# Side-chain preferences at the surface of a glyoxalase-family protein

A leucine on a loop of the target lies between the two helices with which a 94-residue minibinder approaches it. Valines, a proline-containing loop and a few charged side chains complete the site. The target is a Glyoxalase/Bleomycin resistance protein/Dioxygenase superfamily protein from Geodermatophilaceae.

Target sequence: MRAGDLYHVGIVTDDLDGVRDEMSELLGYEWTQEVTARTAVCLLGVDTALDLRLVYSRTTPRVELVASLPGNPVWTPAGGSGVHHLGYWSDDLAADRAELEERGFVAEALGQEPGGPAMWGYFAREGAPRIELVSRAMQEYMEQSWRA

Starting binder: NPPFRKVKRRLRLMVEDYETNEDISDETVEGQMVYAQVIIPALQKAKNSGIPDEEYDEVMDEAEELEKEFEEFLDDDDDDDDGRRRRRRRRRRR

Co-folded model of the target and the binder:
């Protein structure tokens, strides 16, 4: 992972509609169609599935808004600045994960089907920004979906 | 897999959130229960020879008791007995 692979800032919010409207009115953001999907997620090494609701800005620098999941500490609004995570493309997610974990980060959530490779992940360490890694294998598909 | 100490910290933060939120909603407790069901196997996977047996057992008992409390909280709400469920969250130490 590299600084130049930063492609989005993620915000988790209890009021996705309100935040989206305010950012549109105040800052001129435009948005993709919302996605609501039952998503395979590995939490702390345990396979599960969550209903995630999110939207990306069409406007760059790109912002992702994600609806919070009440009771889930990963999808909880961030204090302070309001920024939940910084999202980076990764050419080798397994290698980048190993480096983050060596530095004390924890893989809080991994986007993966049971038995499959992780396609994205949230990594946290106390006192550090939360980092999301997204496999570059998804990049062309995601960029195409943002233009639709 | 995360180390035991880090999974234990996640459990402790969830316990604090549950115990300090007197107006906690059913939706929030449902989410906490799902996460507790993840924490229990994560603690088991993270056990190592450096953790005293008493500490491991105590943390596991706390996690399992918390999941049971969440199930009881949600069962009481399904019975539409709202007033009593809040007072059950003020239980003394085990």

At the outset, binder helix 1 touches the target's Leu44 and Val106 and forms salt bridges with Glu108 and Glu126. Helix 2 lies along the target's Leu43 to Val46 and its Pro70 to Pro73 loop. All structures and effects described here are model predictions, untested by experiment. Each variant is compared with the baseline, the best design up to that point.

## 1. M14V

The binder's Met14, in helix 1, has no steady contact with the target. With valine in its place, predicted binding is much stronger, and the variant becomes the baseline. Val14 packs on the target's Pro73, while binder Arg10 gains contact with target Leu44. A compact hydrophobic group probably settles against the proline ring more readily than flexible methionine.

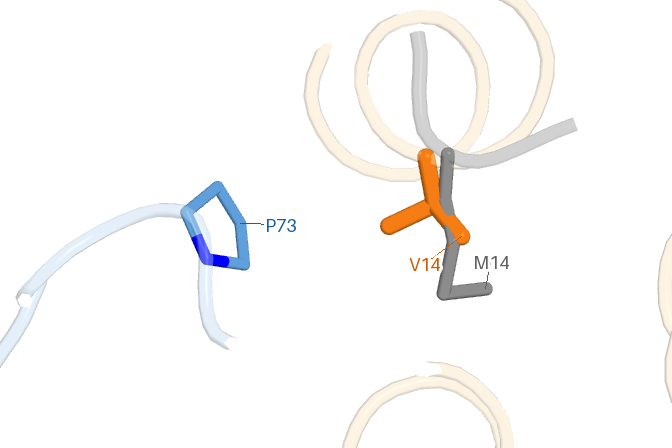
M14V beside Pro73, with the old side chain gray, the new one orange and the target blue. Only one of the repeated predictions is pictured each time, with dashes for its possible hydrogen bonds; the text follows the consensus of the predictions, so the two can differ.

## 2. K6R, R10F, V14R and K45D

Binder Lys6 touches target Val106 and hydrogen-bonds to the Gly104 backbone, while Arg10 meets target Leu44 and pairs with Glu108. Val14 rests on target Pro73, and Lys45 bonds to the backbone of target Gly45. The modelled interface deteriorates severely. No reliable binding arrangement emerges, so the swaps cannot be judged separately, although losing a salt bridge and charging a hydrophobic contact could both contribute.

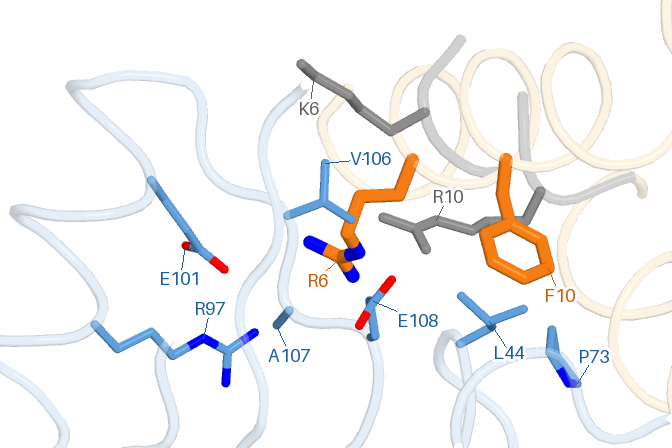
K6R and R10F, with target residues including Leu44, Pro73, Val106 and Glu108.

## 3. K6R, I39N and P41Y

The same Lys6 swap accompanies changes to binder Ile39, which grazes target Leu44, and Pro41, which sits on target Val46. Predicted affinity is far lower, and the model again cannot place the binder with confidence. K6R is common to this variant and the previous one, but neither isolates it.

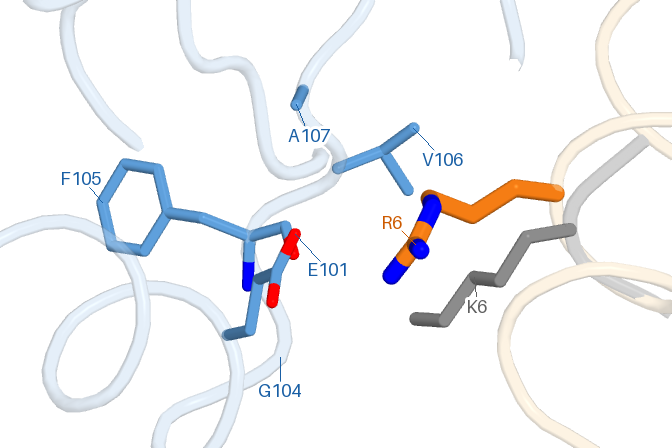
K6R laid onto the baseline's pose, near target Glu101 and Gly104 to Ala107.

## 4. K6Y

Here tyrosine alone replaces binder Lys6, the neighbour of target Gly104 and Val106. The modelled interface improves, and the swap is kept. Tyr6 packs on target Leu44 and Val106 and hydrogen-bonds to Glu108, so its ring and hydroxyl seem to suit a greasy patch edged by an acid. Binder Pro2, Tyr35 and Val38 also gain hydrophobic contacts. These gains apparently outweigh the loss of Arg10's salt bridge and Leu44 contact, and of Val14's packing.

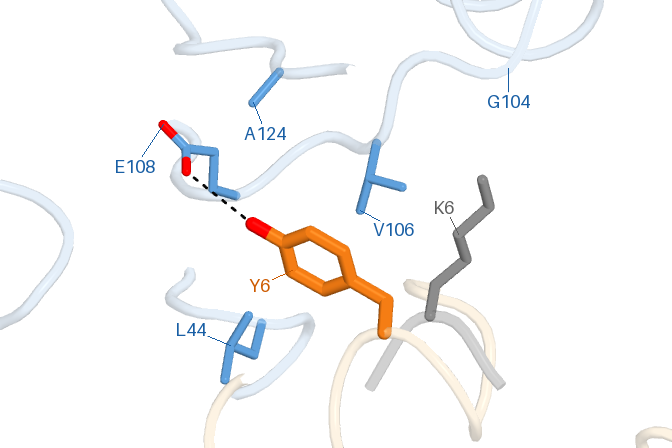
K6Y among target Leu44, Gly104, Val106, Glu108 and Ala124.

## 5. Y6M, Q32K, V38I and I39V

Along with the new Tyr6, this variant alters binder Gln32, on target Gly71; Val38, on target Leu43, Leu44 and Val46; and Ile39, at the edge of Leu44. Predicted binding is weaker. Met6 touches target Val106, Glu108 and Ala124 but lacks tyrosine's hydrogen bond. Binder positions 2, 6, 35 and 38 all lose Leu44, a plausible cause that cannot be assigned to one swap.

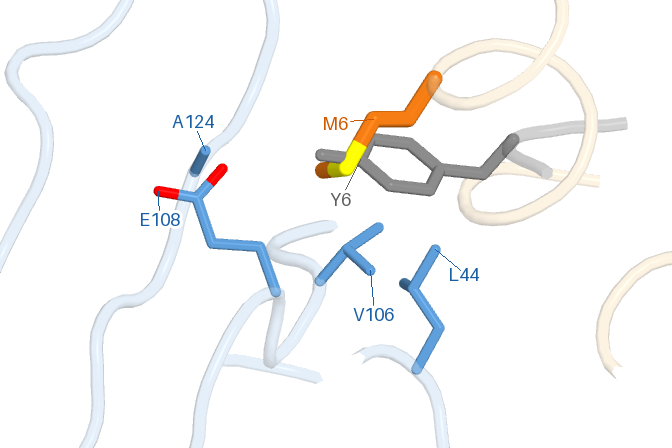
Y6M with target Leu44, Val106, Glu108 and Ala124.

## 6. T28I

Binder Thr28, in helix 2, only brushes the target's Pro70 and Gly71. Isoleucine leaves predicted affinity essentially unchanged, and the baseline stands. Its contact is just as marginal, suggesting that added hydrophobicity achieves little unless it reaches the loop.

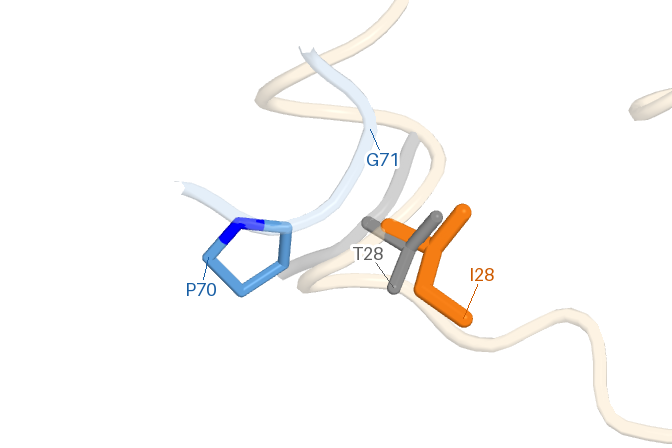
T28I beside target Pro70 and Gly71.

## 7. P3Q, T28I, Y35F and V38I

T28I returns with swaps at binder Pro3, which touches target Val106; Tyr35, on target Leu44 and Pro73; and Val38, on the Leu43 to Val46 stretch. The modelled interface deteriorates sharply. Phe35 and Ile38 keep their predecessors' partners, and Ile28 reaches Pro70. However, Gln3 makes only glancing contact and binder Pro2 leaves Leu44 and Val106, so a disturbed start to helix 1 is one possible explanation.

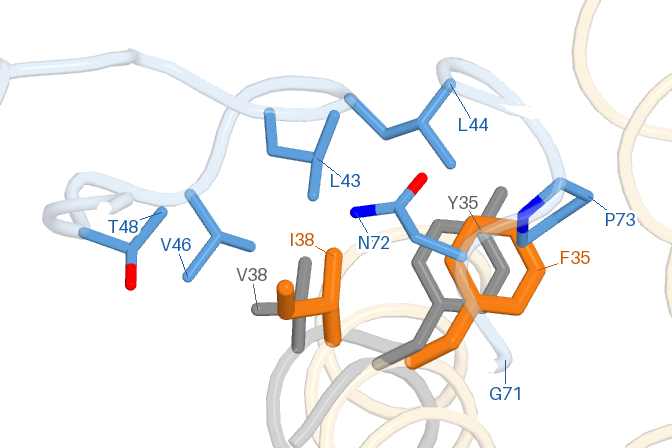
V38I and Y35F, with target residues including Leu43, Leu44, Val46 and Pro73.

## 8. P2L

Binder Pro2 opens helix 1 and packs on target Leu44 and Val106. With leucine there, predicted affinity is much lower. Leu2 retains Val106 but loses Leu44. Proline's rigid ring may position the helix tip in a way that a flexible hydrophobic side chain cannot.

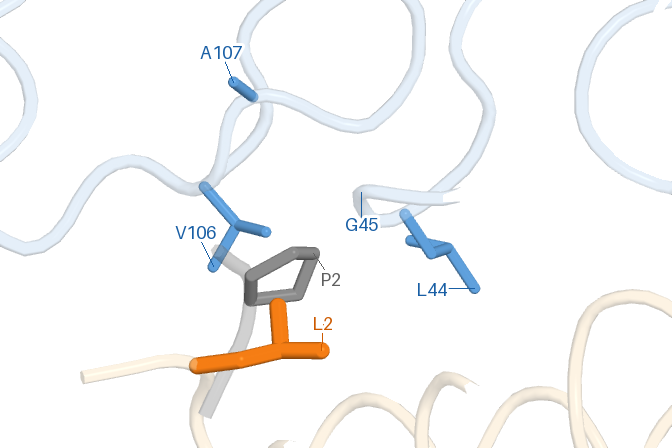
P2L near target Leu44, Gly45, Val106 and Ala107.

## 9. P2K, P3E and Q32E

Charged residues replace binder Pro2 and Pro3, both against target Val106, and Gln32, against target Gly71. Predicted binding is far weaker. Lys2 gives up Leu44, touching the target's Gly104 and Val106 and bonding to its Glu101 backbone. Glu3 scarcely reaches Val106, and Glu32 stays on Gly71. The result is consistent with a role for the prolines, though the swaps are not separable.

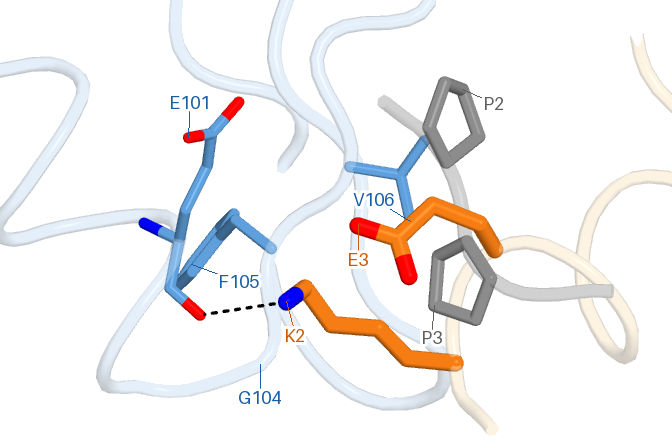
P2K and P3E near target Glu101, Gly104 and Val106, with the old binder laid onto the new pose.

## 10. E27I

Binder Glu27, early in helix 2, lies against the target's Pro70. On swapping it for isoleucine, the modelled interface deteriorates drastically. No dependable pose remains. That modest contact does not explain so large an effect; glutamate may also help stabilize the beginning of the helix.

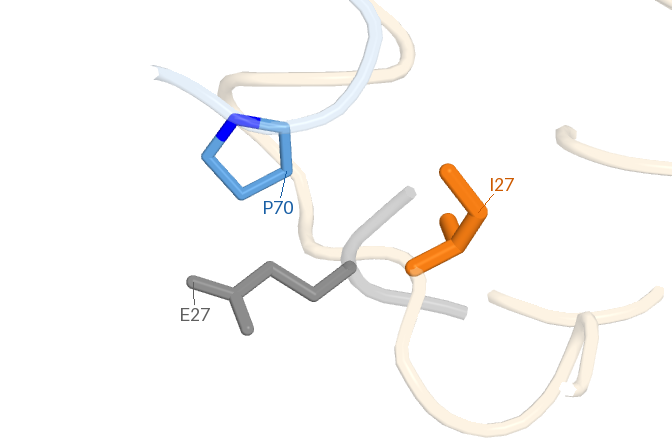
E27I beside target Pro70.

## 11. R10K, M33L, K45Q and A46L

Binder Arg10 now only skims target Leu44 and Pro73, and Lys45 bonds to the target's Gly45 backbone. Binder Met33 and Ala46 have no steady target contact. Predicted affinity is higher, and all four swaps enter the baseline.

Lys10 packs on Pro73, despite the like charge of target Arg130 nearby. Gln45 loses the backbone bond, and neither new leucine engages the target. Binder Tyr6 and Arg9 add packing on target Glu108 and Glu126, respectively, while Pro2 moves to Gly104 and both Pro2 and Tyr35 leave Leu44. These mixed changes identify no single cause.

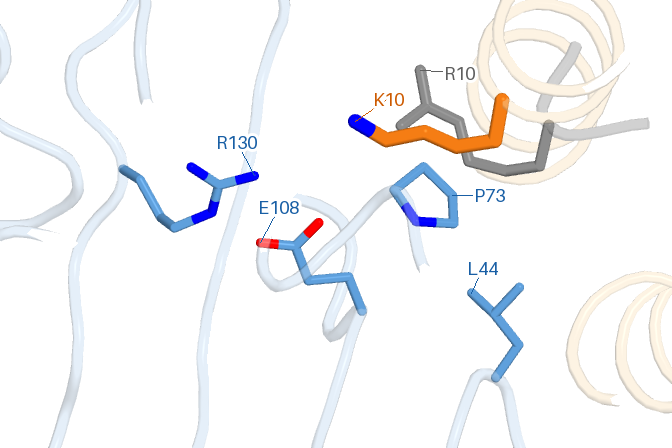
R10K with target Leu44, Pro73, Glu108 and Arg130.

## 12. P3K, R5D and M60L

Binder Pro3 is now barely in reach of target Val106, while Arg5 and Met60, the latter in helix 3, lack steady target contacts. Predicted binding stays about level, so the swaps are not adopted. Lys3 packs on target Leu44 and bonds to its backbone, without net benefit in this combination. Asp5 and Leu60 gain no partners.

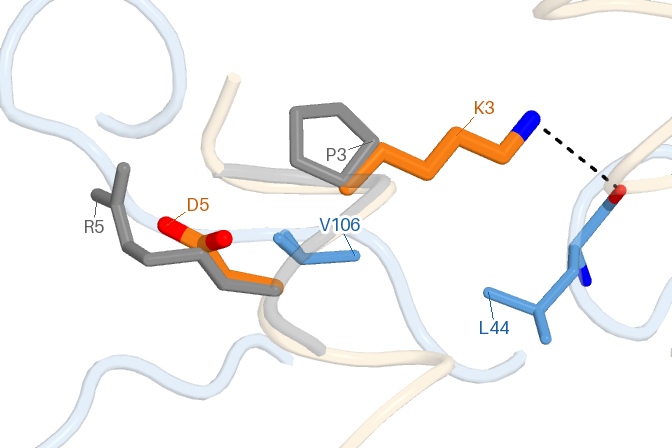
P3K and R5D, with target Leu44 and Val106.

## 13. Y6W, R9K, E27I and Q45H

Binder Tyr6 contacts target Leu44, Val106 and Glu108, and Arg9 pairs with target Glu126. Glu27 touches target Pro70, while Gln45 grazes target Leu44 and Gly45. Predicted affinity is much lower, with no confidently placed complex. E27I alone had this effect on the previous baseline, so little can be inferred about the other swaps.

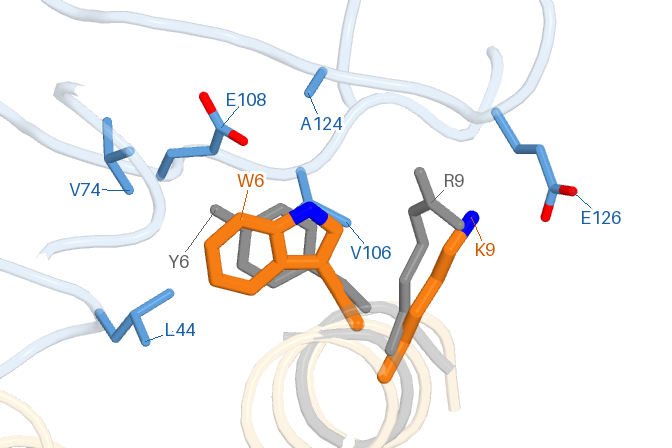
Y6W and R9K, with target residues including Leu44, Val106, Glu108 and Glu126.

## 14. K10Q, Y35R, V38S and Q45R

Binder Lys10 and Tyr35 share the target's Pro73, Val38 covers target Leu43 and Val46, and Gln45 lies at the margin of Leu44 and Gly45. The modelled interface deteriorates greatly. The binder adopts a different pose, with Gln10 on target Thr39 and Ala40, Arg35 on target Val35 and Ala37, and Arg45 paired with target Glu140. Making helix 2's hydrophobic face polar probably undermines the original arrangement.

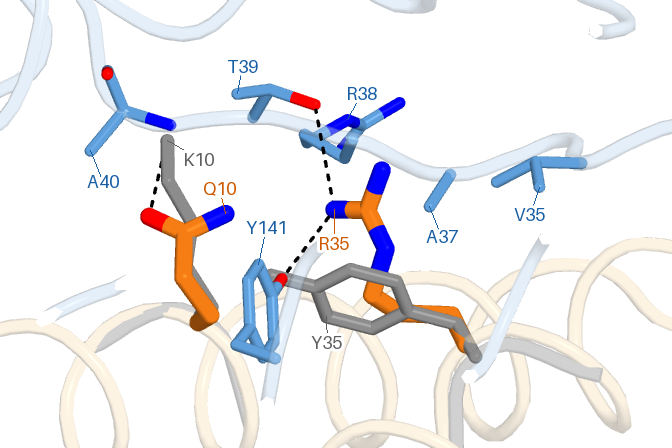
Y35R and K10Q near target Val35, Ala37, Thr39 and Ala40, with the old binder laid onto the new pose.

## 15. R5D

Binder Arg5, which has no steady target partner, is now swapped alone. Predicted binding is weaker, and the baseline is retained. Asp5 makes no contact either, but binder Arg9 loses its salt bridge to target Glu126, and Pro2 leaves Gly104. An aspartate one helical turn away might divert Arg9. If so, the accompanying swaps in variant 12 may have offset the cost.

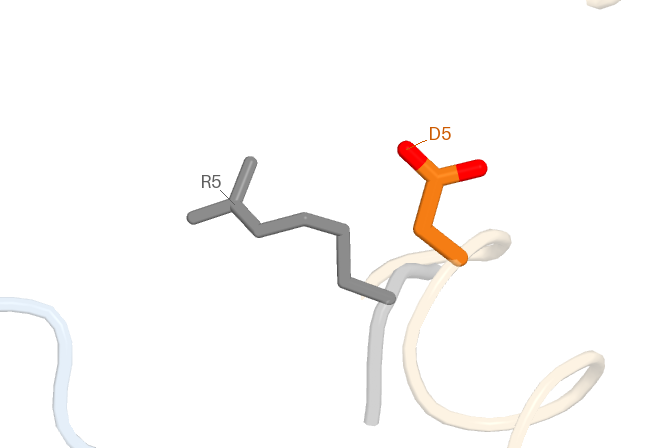
R5D, with no target residue close enough to be drawn.

## 16. E71Q

Binder Glu71 lies in helix 3, without steady contact with the target. The modelled interface is effectively unaltered by glutamine, which is not carried forward. Gln71 also stays clear of the target, so this charge appears to matter little.

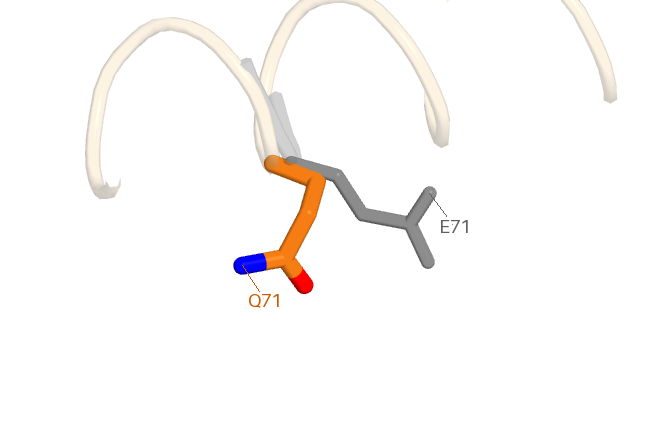
E71Q, with no target residue near enough to show.

## 17. V14A, Q32F and A42Q

In the current baseline, binder Val14, Gln32 and Ala42 pack on target Pro73, Gly71 and Leu44, respectively. After the swaps, predicted affinity is far lower. Ala14 no longer reaches Pro73, whereas Phe32 and Gln42 keep the same partners. The lost packing echoes variant 1, although a larger, polar residue against Leu44 could also be costly.

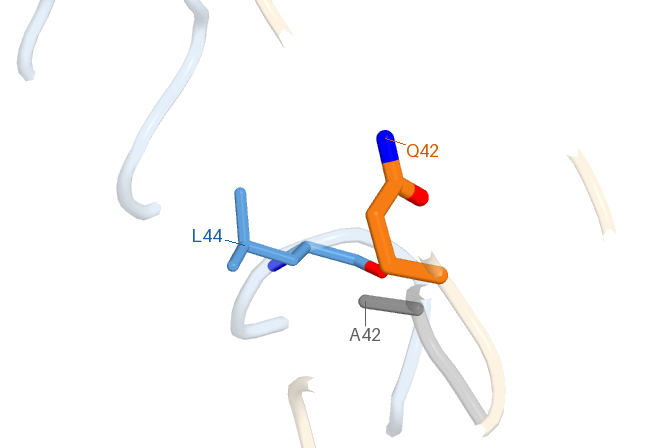
A42Q beside target Leu44.

## 18. T28F, V34S and M60L

Binder Thr28 now rests on target Pro70, while Val34 and Met60 have no steady target contacts. Predicted binding is stronger, and the three swaps are kept. Phe28 spans Pro70 and Gly71, while Ser34 and Leu60 stay off the target. An aromatic face may cover this loop better than threonine or isoleucine, though no variant tests it alone.

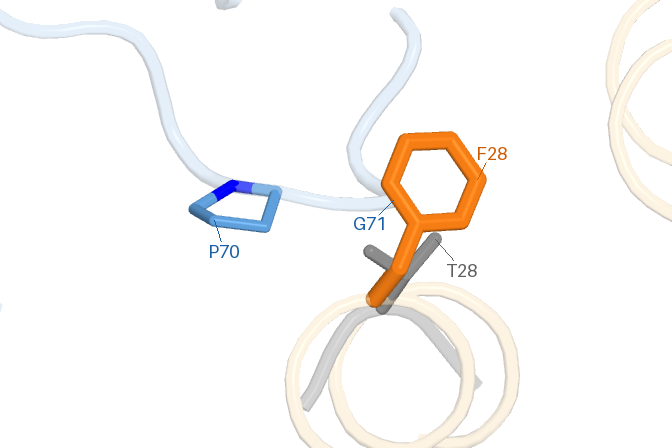
T28F against target Pro70 and Gly71.

## The resulting design and the target's preferences

Variant 18 is the best design overall, with a confidently modelled interface and much stronger predicted binding than the start. It carries K6Y, R10K, M14V, T28F, M33L, V34S, K45Q, A46L and M60L.

Final binder: NPPFRYVKRKLRLVVEDYETNEDISDEFVEGQLSYAQVIIPALQQLKNSGIPDEEYDEVLDEAEELEKEFEEFLDDDDDDDDGRRRRRRRRRRR

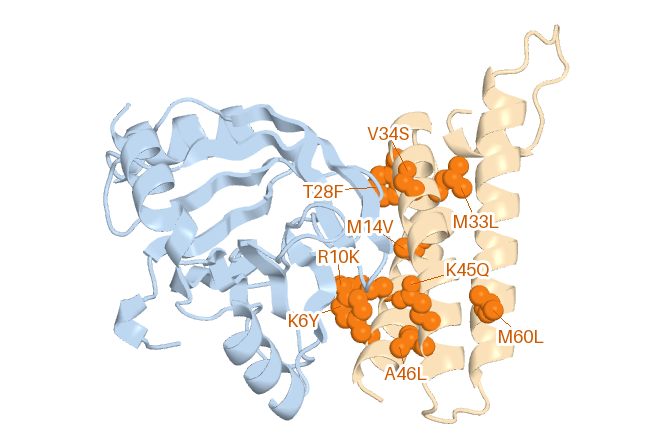
The final complex, with the target pale blue, the binder pale orange and side chains that differ from the start as orange spheres.

On helix 1, the predictions favor tyrosine at position 6, covering target Leu44 and Val106 while bonding to Glu108, and valine at 14 against target Pro73. Single swaps support both, as well as keeping Pro2. Binder Arg9 supplies a salt bridge to target Glu126, and Lys10 is accommodated beside Pro73.

On helix 2, they favor keeping Glu27 and, less certainly, placing an aromatic ring at 28 over target Pro70 and Gly71, beside binder Gln32. Tyr35, Val38 and Pro41 provide a largely hydrophobic face for the target's Leu43, Val46 and Pro73.

The swaps to avoid, according to the predictions, are leucine at binder position 2, isoleucine at 27 and aspartate at 5 on its own. Combined swaps also caution against arginine at 6, alanine or arginine at 14, and replacing Tyr35 and Val38 with strongly polar residues.